Engineer: The target is N-(5'-phosphoribosyl)anthranilate isomerase from Pseudomonadota: MKYFTKICGVTELEDLKEICELKVSAIGFNRDLNSPRLVSLEFLNAAANYLNEEICPVIVFVNESRNGVLEAAKPFKRPILQFHGDEDEKFCSSFDLPYIKAISMNESDYLNKMNSFETSFAILLDSGNKFIRGGTGETFDWKLIPKEMNSKIIIAGGLNSNNISSLLEVYQPFGIDVASGVESKPGKKDILEINKLLEKINEKEKTN

The starting design is a 65-residue minibinder: MRRRARRLIYKRYIYIKRFIRGFSDEEEEALEREYERIDREAERLGLTLREFERRLEEEFERALR

This is the structural model for those sequences.
């Protein structure tokens, strides 16, 4: 597998079980109280008992306390912590666990913020659908991302089986993050759409 | 502070190998011994994080053939 592929926002154990039989790198669980994909600590414990060692659990936080992060991570052997709020590098790196820092491309200083997280596992760039869906007709200039960062970039925001090939034609990131783009409704994964997504990614791996 | 950062860089490479490539616990144990050696050398020589990461990549390629 060429790309670190993450399916994020899993809320149902049946979906988890089916995704675990697929060739994905990671599964994301959301701990943001404002998210429609929020899961309980009880669900995280159940998920940890089922998740195999070949798939990385990623737990998503937004400005969570240190104790809240530790409690949510506790059930997992090799988790990644994803920080989607205003967390600084000192906080993110303090857990001695790999972490992803999410940065919105809508923020004017996002390029500068990327340099502040040298210890991260990856930087997740949340496009807000700008460059993929083309609602404004704008195309993101991938040259703005420093070449040395390309091995750490996860692209997120509006990705699905219909637009993933177009992205991979113009930019080959370290990883891909998909949540709503493979759902039938918020928090419910559509396994057929995940399979279509993975097939498209595999096609680009063979031609690139 | 620097040791913690070096540990996170190391864990990144272990996670990449495990979750994208797949490798054995024996391979991971061998890489951990190399990491411990390189970390001690980095501390002694005062390597920057970039220098440490480059050294780590070179040794991991050598150790895994």
């Amino acid at each position: 597998m060429k790309y670190f592929t993450k399916i994020c926002g899993v809320t149902e154990l049946e979906d988890l079980k089916e995704i675990c039989e697929l060739k994905v790198s990671a599964i994301g669980f959301n701990r943001d109280l404002n998210s429609p994909r929020l899961v309980s600590l009880e669900f995280l414990n159940a998920a940890a008992n089922y998740l195999n060692e070949e798939i990385c659990p990623v737990i998503v936080f937004v400005n969570e306390s240190r104790n809240g992060v530790l409690e949510a991570a506790k059930p997992f052997k090799r988790p990644i912590l994803q920080f989607h709020g205003d967390e600084d590098e000192k906080f993110c790196s303090s857990f001695d666990l790999p972490y992803i820092k999410a940065i919105s491309m809508n923020e004017s200083d996002y390029l500068n913020k990327m340099n502040s997280f040298e210890t991260s596992f990856a930087i997740l760039l949340d496009s807000g659908n700008k460059f993929i869906r083309g609602g404004t007709g704008e195309t993101f200039d991938w040259k703005l991302i420093p070449k040395e960062m390309n091995s750490k970039i996860i692209i997120a925001g509006g990705l699905n089986s219909n637009n993933i090939s177009s992205l991979l034609e113009v930019y080959q990131p370290f990883g891909i993050d998909v949540a709503s783009g493979v759902e039938s409704k918020p928090g419910k994964k559509d396994i057929l759409e995940i399979n279509k997504l993975l097939e498209k990614i595999n096609e680009k791996e063979k031609t690139n | 502070m620097r040791r913690r950062a070096r540990r996170l860089i190391y864990k990144r490479y272990i996670y990449i190998k495990r979750f994208i490539r797949g490798f054995s616990d024996e391979e991971e144990e061998a890489l951990e011994r190399e990491y411990e050696r390189i970390d001690r050398e980095a501390e002694r020589l005062g390597l920057t994080l970039r220098e440490f990461e480059r050294r780590l990549e070179e040794e991991f390629e050598r150790a895994l053939r």

Where does it sit?

Analyst: Its first helix lies across the target's hydrophobic Phe4, Cys56, Ile80, Pro98, Phe121 and Phe174, with the target's charged Glu53, Arg78 and Asp96 nearby. All structures and outcomes here are computed predictions, with nothing measured in a lab.

Engineer: What about leucine in place of the binder's Glu28, which forms a salt bridge with target Arg78?

Analyst: Predicted binding is improved, so this variant becomes the parent, the design that further substitutions build on until another beats it. Leu28 has no lasting target contact, while binder Asp25 takes over the bridge. The contacts leave the gain unexplained.

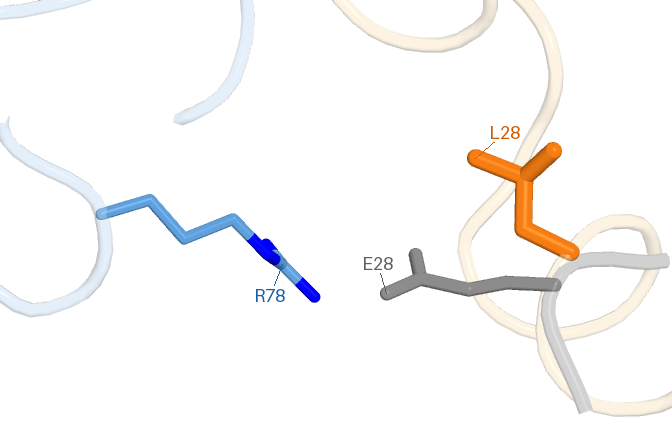
Leucine in place of Glu28 beside target Arg78, with the old side chain gray, the new one orange and the target blue. These views use one predicted model apiece and draw its polar contacts as dashes; the text goes by what most predictions agree on, which may be fewer bonds.

Engineer: And leucine in place of Arg12? The arginine hydrogen-bonds to the target backbone at Phe121 and Ser151, and rests against Phe121 and Lys152.

Analyst: That is predicted to be very harmful. No reliable binding arrangement emerges, probably because leucine's side chain cannot donate those hydrogen bonds.

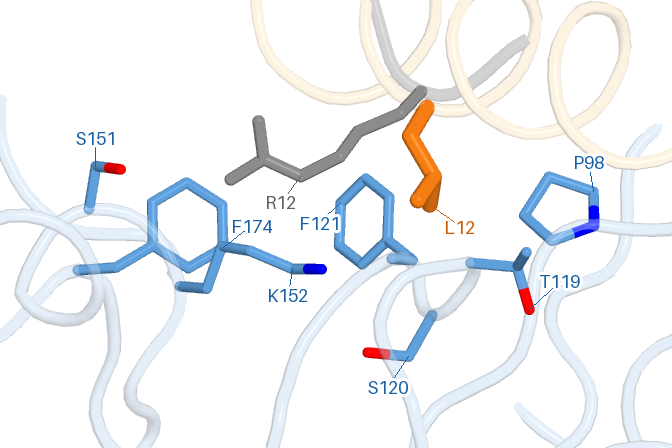
Leucine in place of Arg12, overlaid on the parent's pose near target Phe121 and Ser151.

Engineer: Take asparagine in place of Ala5, glycine in place of Phe19 and proline in place of Arg21.

Analyst: Ala5 grazes target Thr119, Phe19 lies against target Glu54, Ile55, Cys56 and Arg78, and Arg21 has no regular partner. Predicted binding is sharply reduced, and the binder's placement becomes uncertain. Losing the ring could matter, as could two residues that disfavor helices.

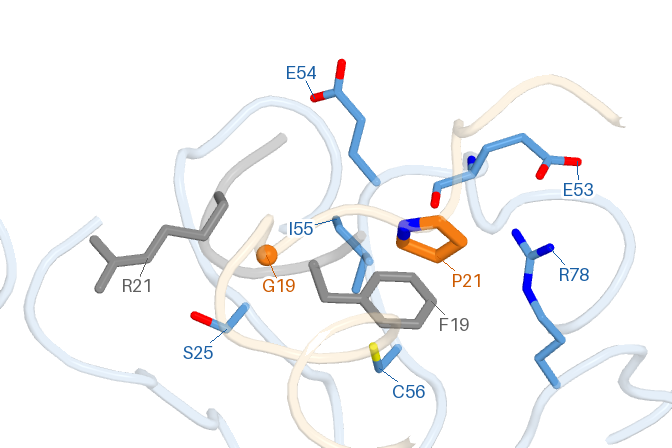
Glycine in place of Phe19 and proline in place of Arg21, near target Glu54 and Cys56.

Engineer: What does tyrosine in place of Phe19 do alone, at that same patch?

Analyst: It is predicted to be neutral, and the parent stays. Tyr19 keeps target Glu54, Ile55 and Cys56, suggesting that a similar ring suffices. Its contact with target Arg78 goes, as do the salt bridges from binder Asp25 to Arg78 and binder Arg18 to target Glu53.

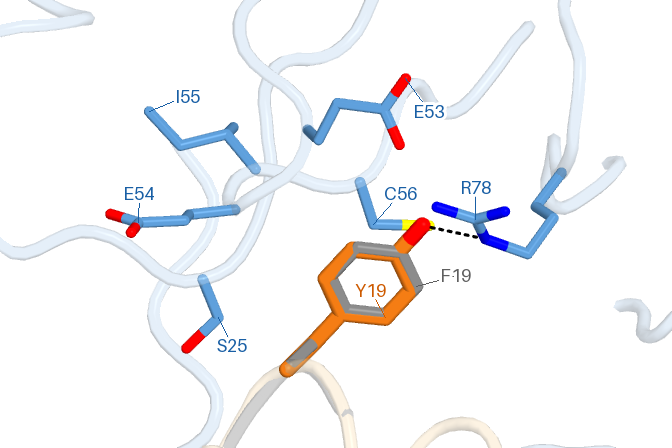
Tyrosine in place of Phe19, near target Glu54, Ile55 and Cys56.

Engineer: How about proline in place of Arg12, the residue bonded to the target backbone?

Analyst: It is predicted to destabilize the complex severely, leaving no dependable pose. Proline cannot supply those bonds and may also distort the helix.

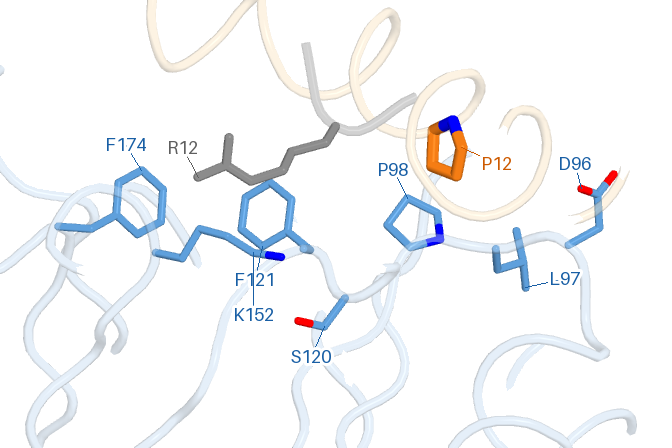
Proline in place of Arg12, overlaid on the parent's pose near target Phe121 and Lys152.

Engineer: Consider threonine in place of Arg12, tryptophan in place of Phe19 and glutamate in place of Asp25.

Analyst: These involve the backbone bonds, the ring against target Cys56 and the bridge to target Arg78. Together they are predicted to be highly deleterious, with no clear docking. Losing Arg12 may be enough, though the effects cannot be separated.

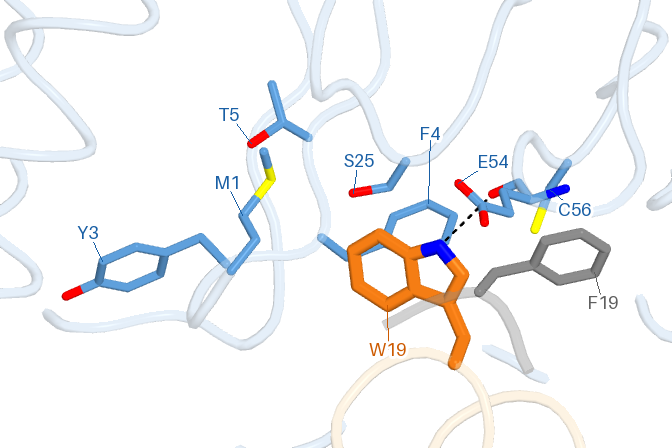
Tryptophan in place of Phe19, near target Phe4, Glu54 and Cys56.

Engineer: What about histidine in place of both Arg7 and Leu8, with valine in place of Tyr15?

Analyst: Arg7 pairs with target Asp96, and Leu8 touches target Ser93, Asp96, Leu97 and Thr119. Tyr15 spans target Cys56, Arg78, Ile80, Pro98 and Phe121 and hydrogen-bonds to Pro79's backbone. Predicted binding is greatly reduced. His7 only brushes Asp96, His8 keeps Ser93 and bonds to Thr119's backbone, and Val15 reaches only Ile80, Pro98 and Phe121. Valine's shorter reach and missing hydroxyl plausibly contribute.

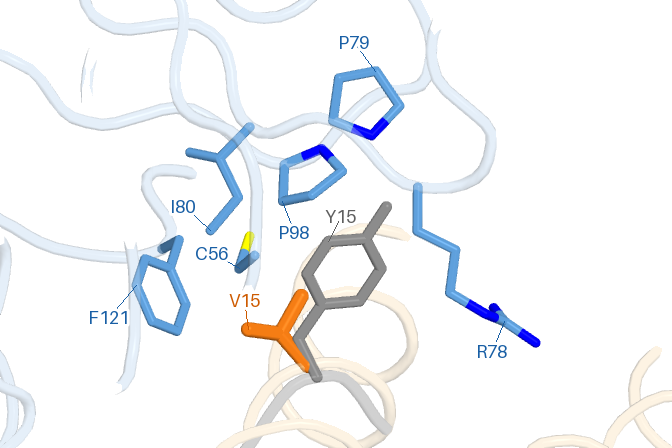
Valine in place of Tyr15, near target Pro79, Ile80 and Pro98.

Engineer: And isoleucine in place of Arg4, tyrosine in place of Leu8 and lysine in place of Arg12?

Analyst: The first two old residues touch target Ser93, and Arg12 holds the target backbone. The combination is predicted to be very harmful, and the interface is unresolved. Lysine keeps the charge but may not replace arginine's forked hydrogen bonding, and tyrosine may crowd its site.

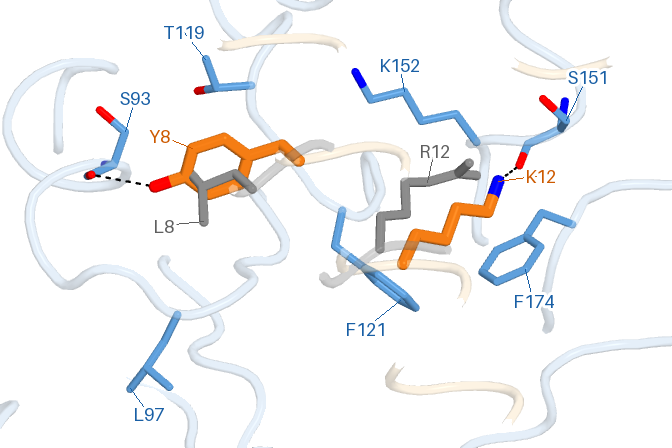
Tyrosine in place of Leu8 and lysine in place of Arg12, near target Leu97 and Phe121.

Engineer: Suppose we have glutamate in place of Lys11, tyrosine in place of Phe19 and valine in place of Ile20.

Analyst: Lys11 engages target Asp96 by salt bridge and backbone hydrogen bond, Phe19 covers target Cys56, and Ile20 meets target Phe4 and Phe174. Predicted binding is much reduced, without a credible pose. Tyr19 alone is tolerated, so charge repulsion from Asp96 or valine's smaller size are likelier causes.

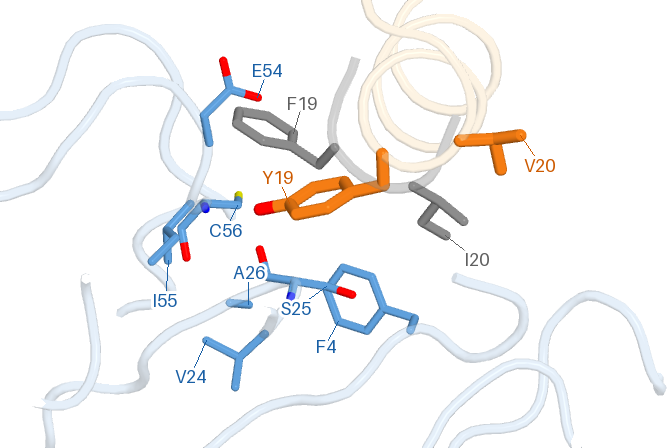
Tyrosine in place of Phe19 and valine in place of Ile20, overlaid on the parent's pose near target Phe4 and Cys56.

Engineer: What of leucine in place of Lys11, proline in place of Arg18 and glutamate in place of Leu49?

Analyst: Lys11 pairs with target Asp96, Arg18 pairs with target Glu53 and Glu54, and Leu49 skims target Glu118. This set is predicted to destabilize the complex greatly. The binder cannot be placed reliably, perhaps owing to lost salt bridges and a proline in the contact helix.

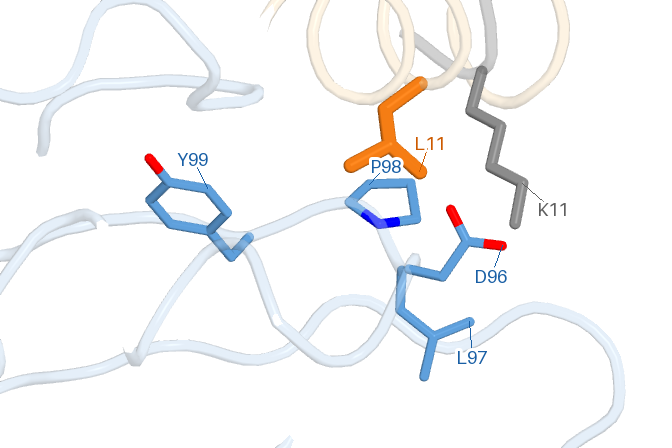
Leucine in place of Lys11, overlaid on the parent's pose near target Asp96 and Pro98.

Engineer: How do serine in place of Ala5, asparagine in place of Lys11 and valine in place of Ile16 fare?

Analyst: Ala5 is beside target Thr119, Lys11 holds target Asp96, and Ile16 nestles against target Phe121 and Phe174. The variant is predicted to be strongly deleterious, its docking uncertain. The shorter residues at 11 and 16 may fall short of their partners.

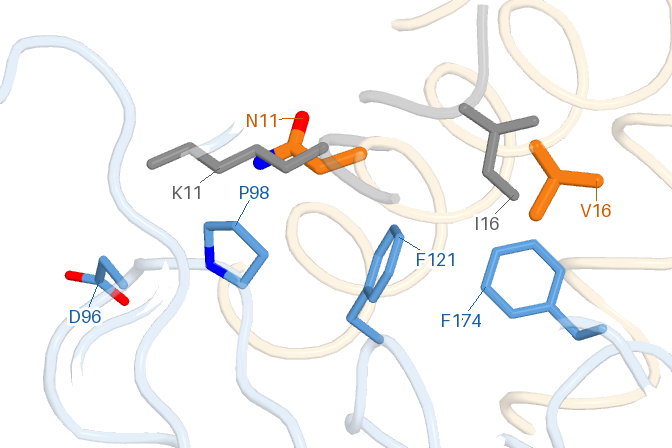
Valine in place of Ile16 and asparagine in place of Lys11, near target Asp96, Phe121 and Phe174.

Engineer: And glutamine in place of Arg12, at the backbone of target Phe121 and Ser151?

Analyst: Predicted binding is steeply reduced, with no trustworthy pose. Glutamine can donate hydrogen bonds, so the site probably also needs arginine's length, charge or geometry.

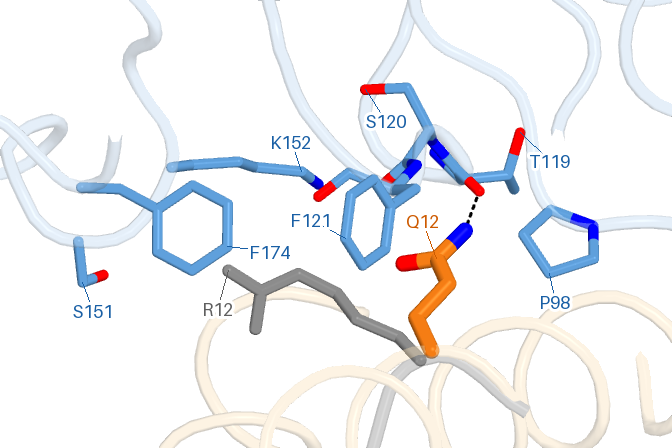
Glutamine in place of Arg12, near target Phe121 and Ser151.

Engineer: Take leucine in place of Lys11, arginine in place of Ile20 and valine in place of Ile38.

Analyst: Lys11 bonds to target Asp96, Ile20 touches target Phe4 and Phe174, and Ile38 has no consistent target contact. These substitutions are predicted to be very harmful, and no convincing complex forms. Putting a charge against the phenylalanines may compound the loss of lysine's bonds.

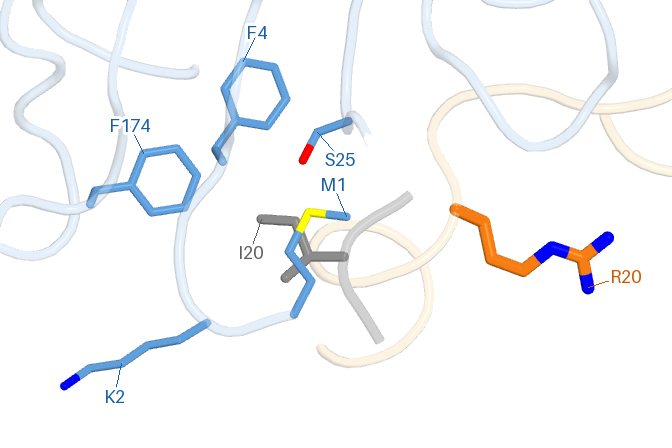
Arginine in place of Ile20, overlaid on the parent's pose near target Phe4 and Phe174.

Engineer: What about isoleucine in place of Phe19, with valine in place of both Asp25 and Leu49? Their target partners include Cys56, Arg78 and, faintly, Glu118, respectively.

Analyst: Predicted binding is reduced. Ile19 touches target Ser25, Glu54 and Cys56 but misses Ile55 and Arg78. Val25 loses the bridge, Val49 leans on target Glu118, and binder Tyr15 loses its hydrogen bond. A poorer fit around 15 and 19 is one possible cause.

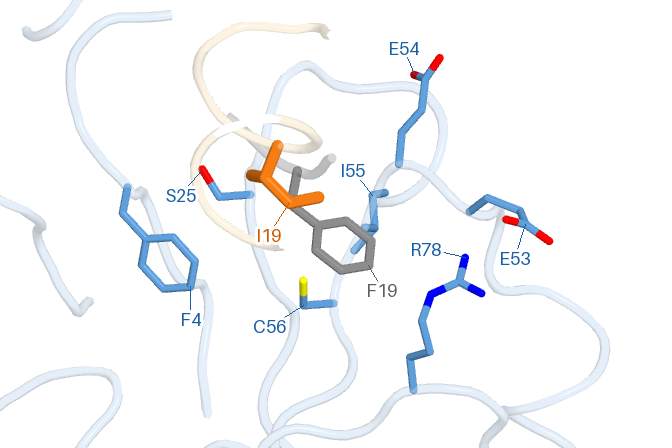
Isoleucine in place of Phe19, near target Ser25, Glu54 and Cys56.

Engineer: And lysine in place of Arg4, which touches target Ser93?

Analyst: Predicted binding is essentially unchanged, so the parent is kept. Lys4 makes no persistent contact, suggesting that this one matters little.

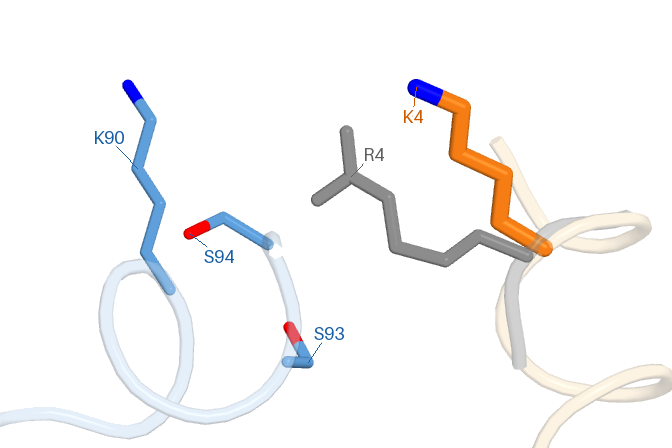
Lysine in place of Arg4, near target Lys90, Ser93 and Ser94.

Engineer: What does glutamate in place of Asp25 do alone? The aspartate pairs with target Arg78 and lies near the like-charged target Glu53.

Analyst: It is predicted to be deleterious. Glu25 has no stable partner, and binder Tyr15 loses target Phe121. The missing bridge is an incomplete explanation, since the Tyr19 variant loses it harmlessly.

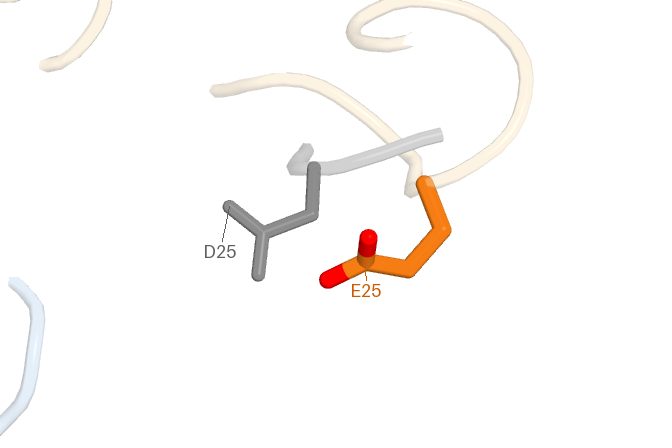
Glutamate in place of Asp25, with the parent overlaid on the new pose and no target residue close enough to draw.

Engineer: Consider alanine in place of both Arg7 and Asp25, with arginine in place of Leu49.

Analyst: Arg7 and Asp25 bridge to target Asp96 and Arg78, respectively, while Leu49 grazes target Glu118. The variant is predicted to stabilize the complex and becomes the parent. Neither alanine keeps a contact, but Arg49 hydrogen-bonds to Glu118's backbone despite nearby target Lys152. Binder Glu32 now pairs with Arg78, and binder Ile20 gains a backbone bond to target Met1. These gains may outweigh the losses, which include binder Lys11's salt bridge, but no single substitution can be credited.

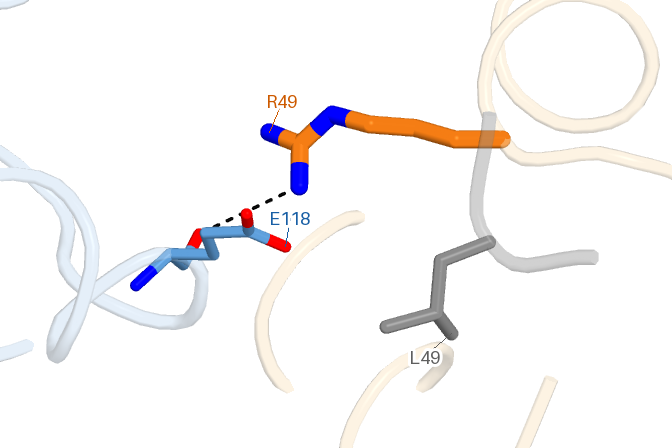
Arginine in place of Leu49, beside target Glu118.

Engineer: How about glutamine in place of Leu8, valine in place of Phe19 and leucine in place of Ile20?

Analyst: Their target partners include Leu97 for Leu8, Cys56 for Phe19, and Met1, Phe4 and Phe174 for Ile20. Predicted binding is heavily reduced, with no well-defined pose. Altering three hydrophobic contacts at once probably spoils the fit.

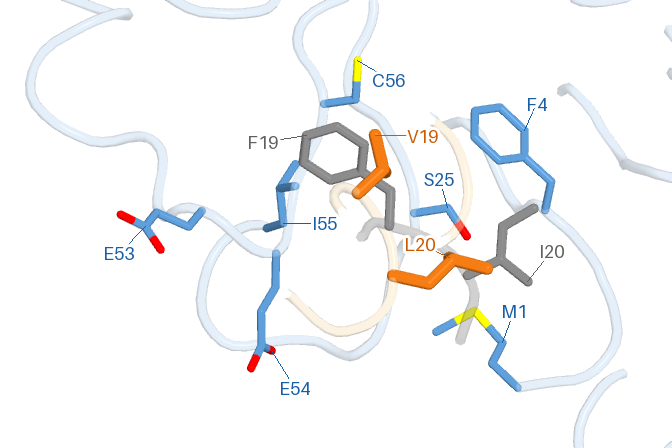
Valine in place of Phe19 and leucine in place of Ile20, near target Met1, Phe4 and Cys56.

Engineer: Which design comes out best overall?

Analyst: The predictions favor the one carrying Ala7, Ala25, Leu28 and Arg49: MRRRARALIYKRYIYIKRFIRGFSAEELEALEREYERIDREAERLGLTRREFERRLEEEFERALR

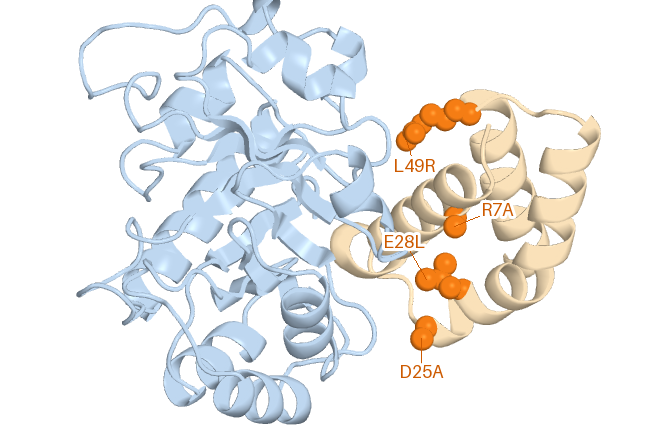
The final complex, with the target pale blue, the binder pale orange and side chains that differ from the start as orange spheres.

Engineer: So what does this target want from a binder?

Analyst: The predictions favor a helix that combines hydrophobic packing with hydrogen bonds to the target backbone. The binder's Arg12 has the clearest support, since leucine, proline and glutamine are each predicted to be very harmful there. Position 19 suits phenylalanine or tyrosine. Leu8, Ile16 and Ile20 supply aliphatic packing, while Lys11 and Tyr15 both pack and hydrogen-bond, although evidence for these five comes only from combined substitutions.

The predicted gains come from changes around that core, and both improved designs keep an acidic residue paired with target Arg78. The predictions argue against replacing Arg12 and, less directly, against shrinking the core side chains, putting charge at 20 or acid at 11, or introducing proline into the contact helix.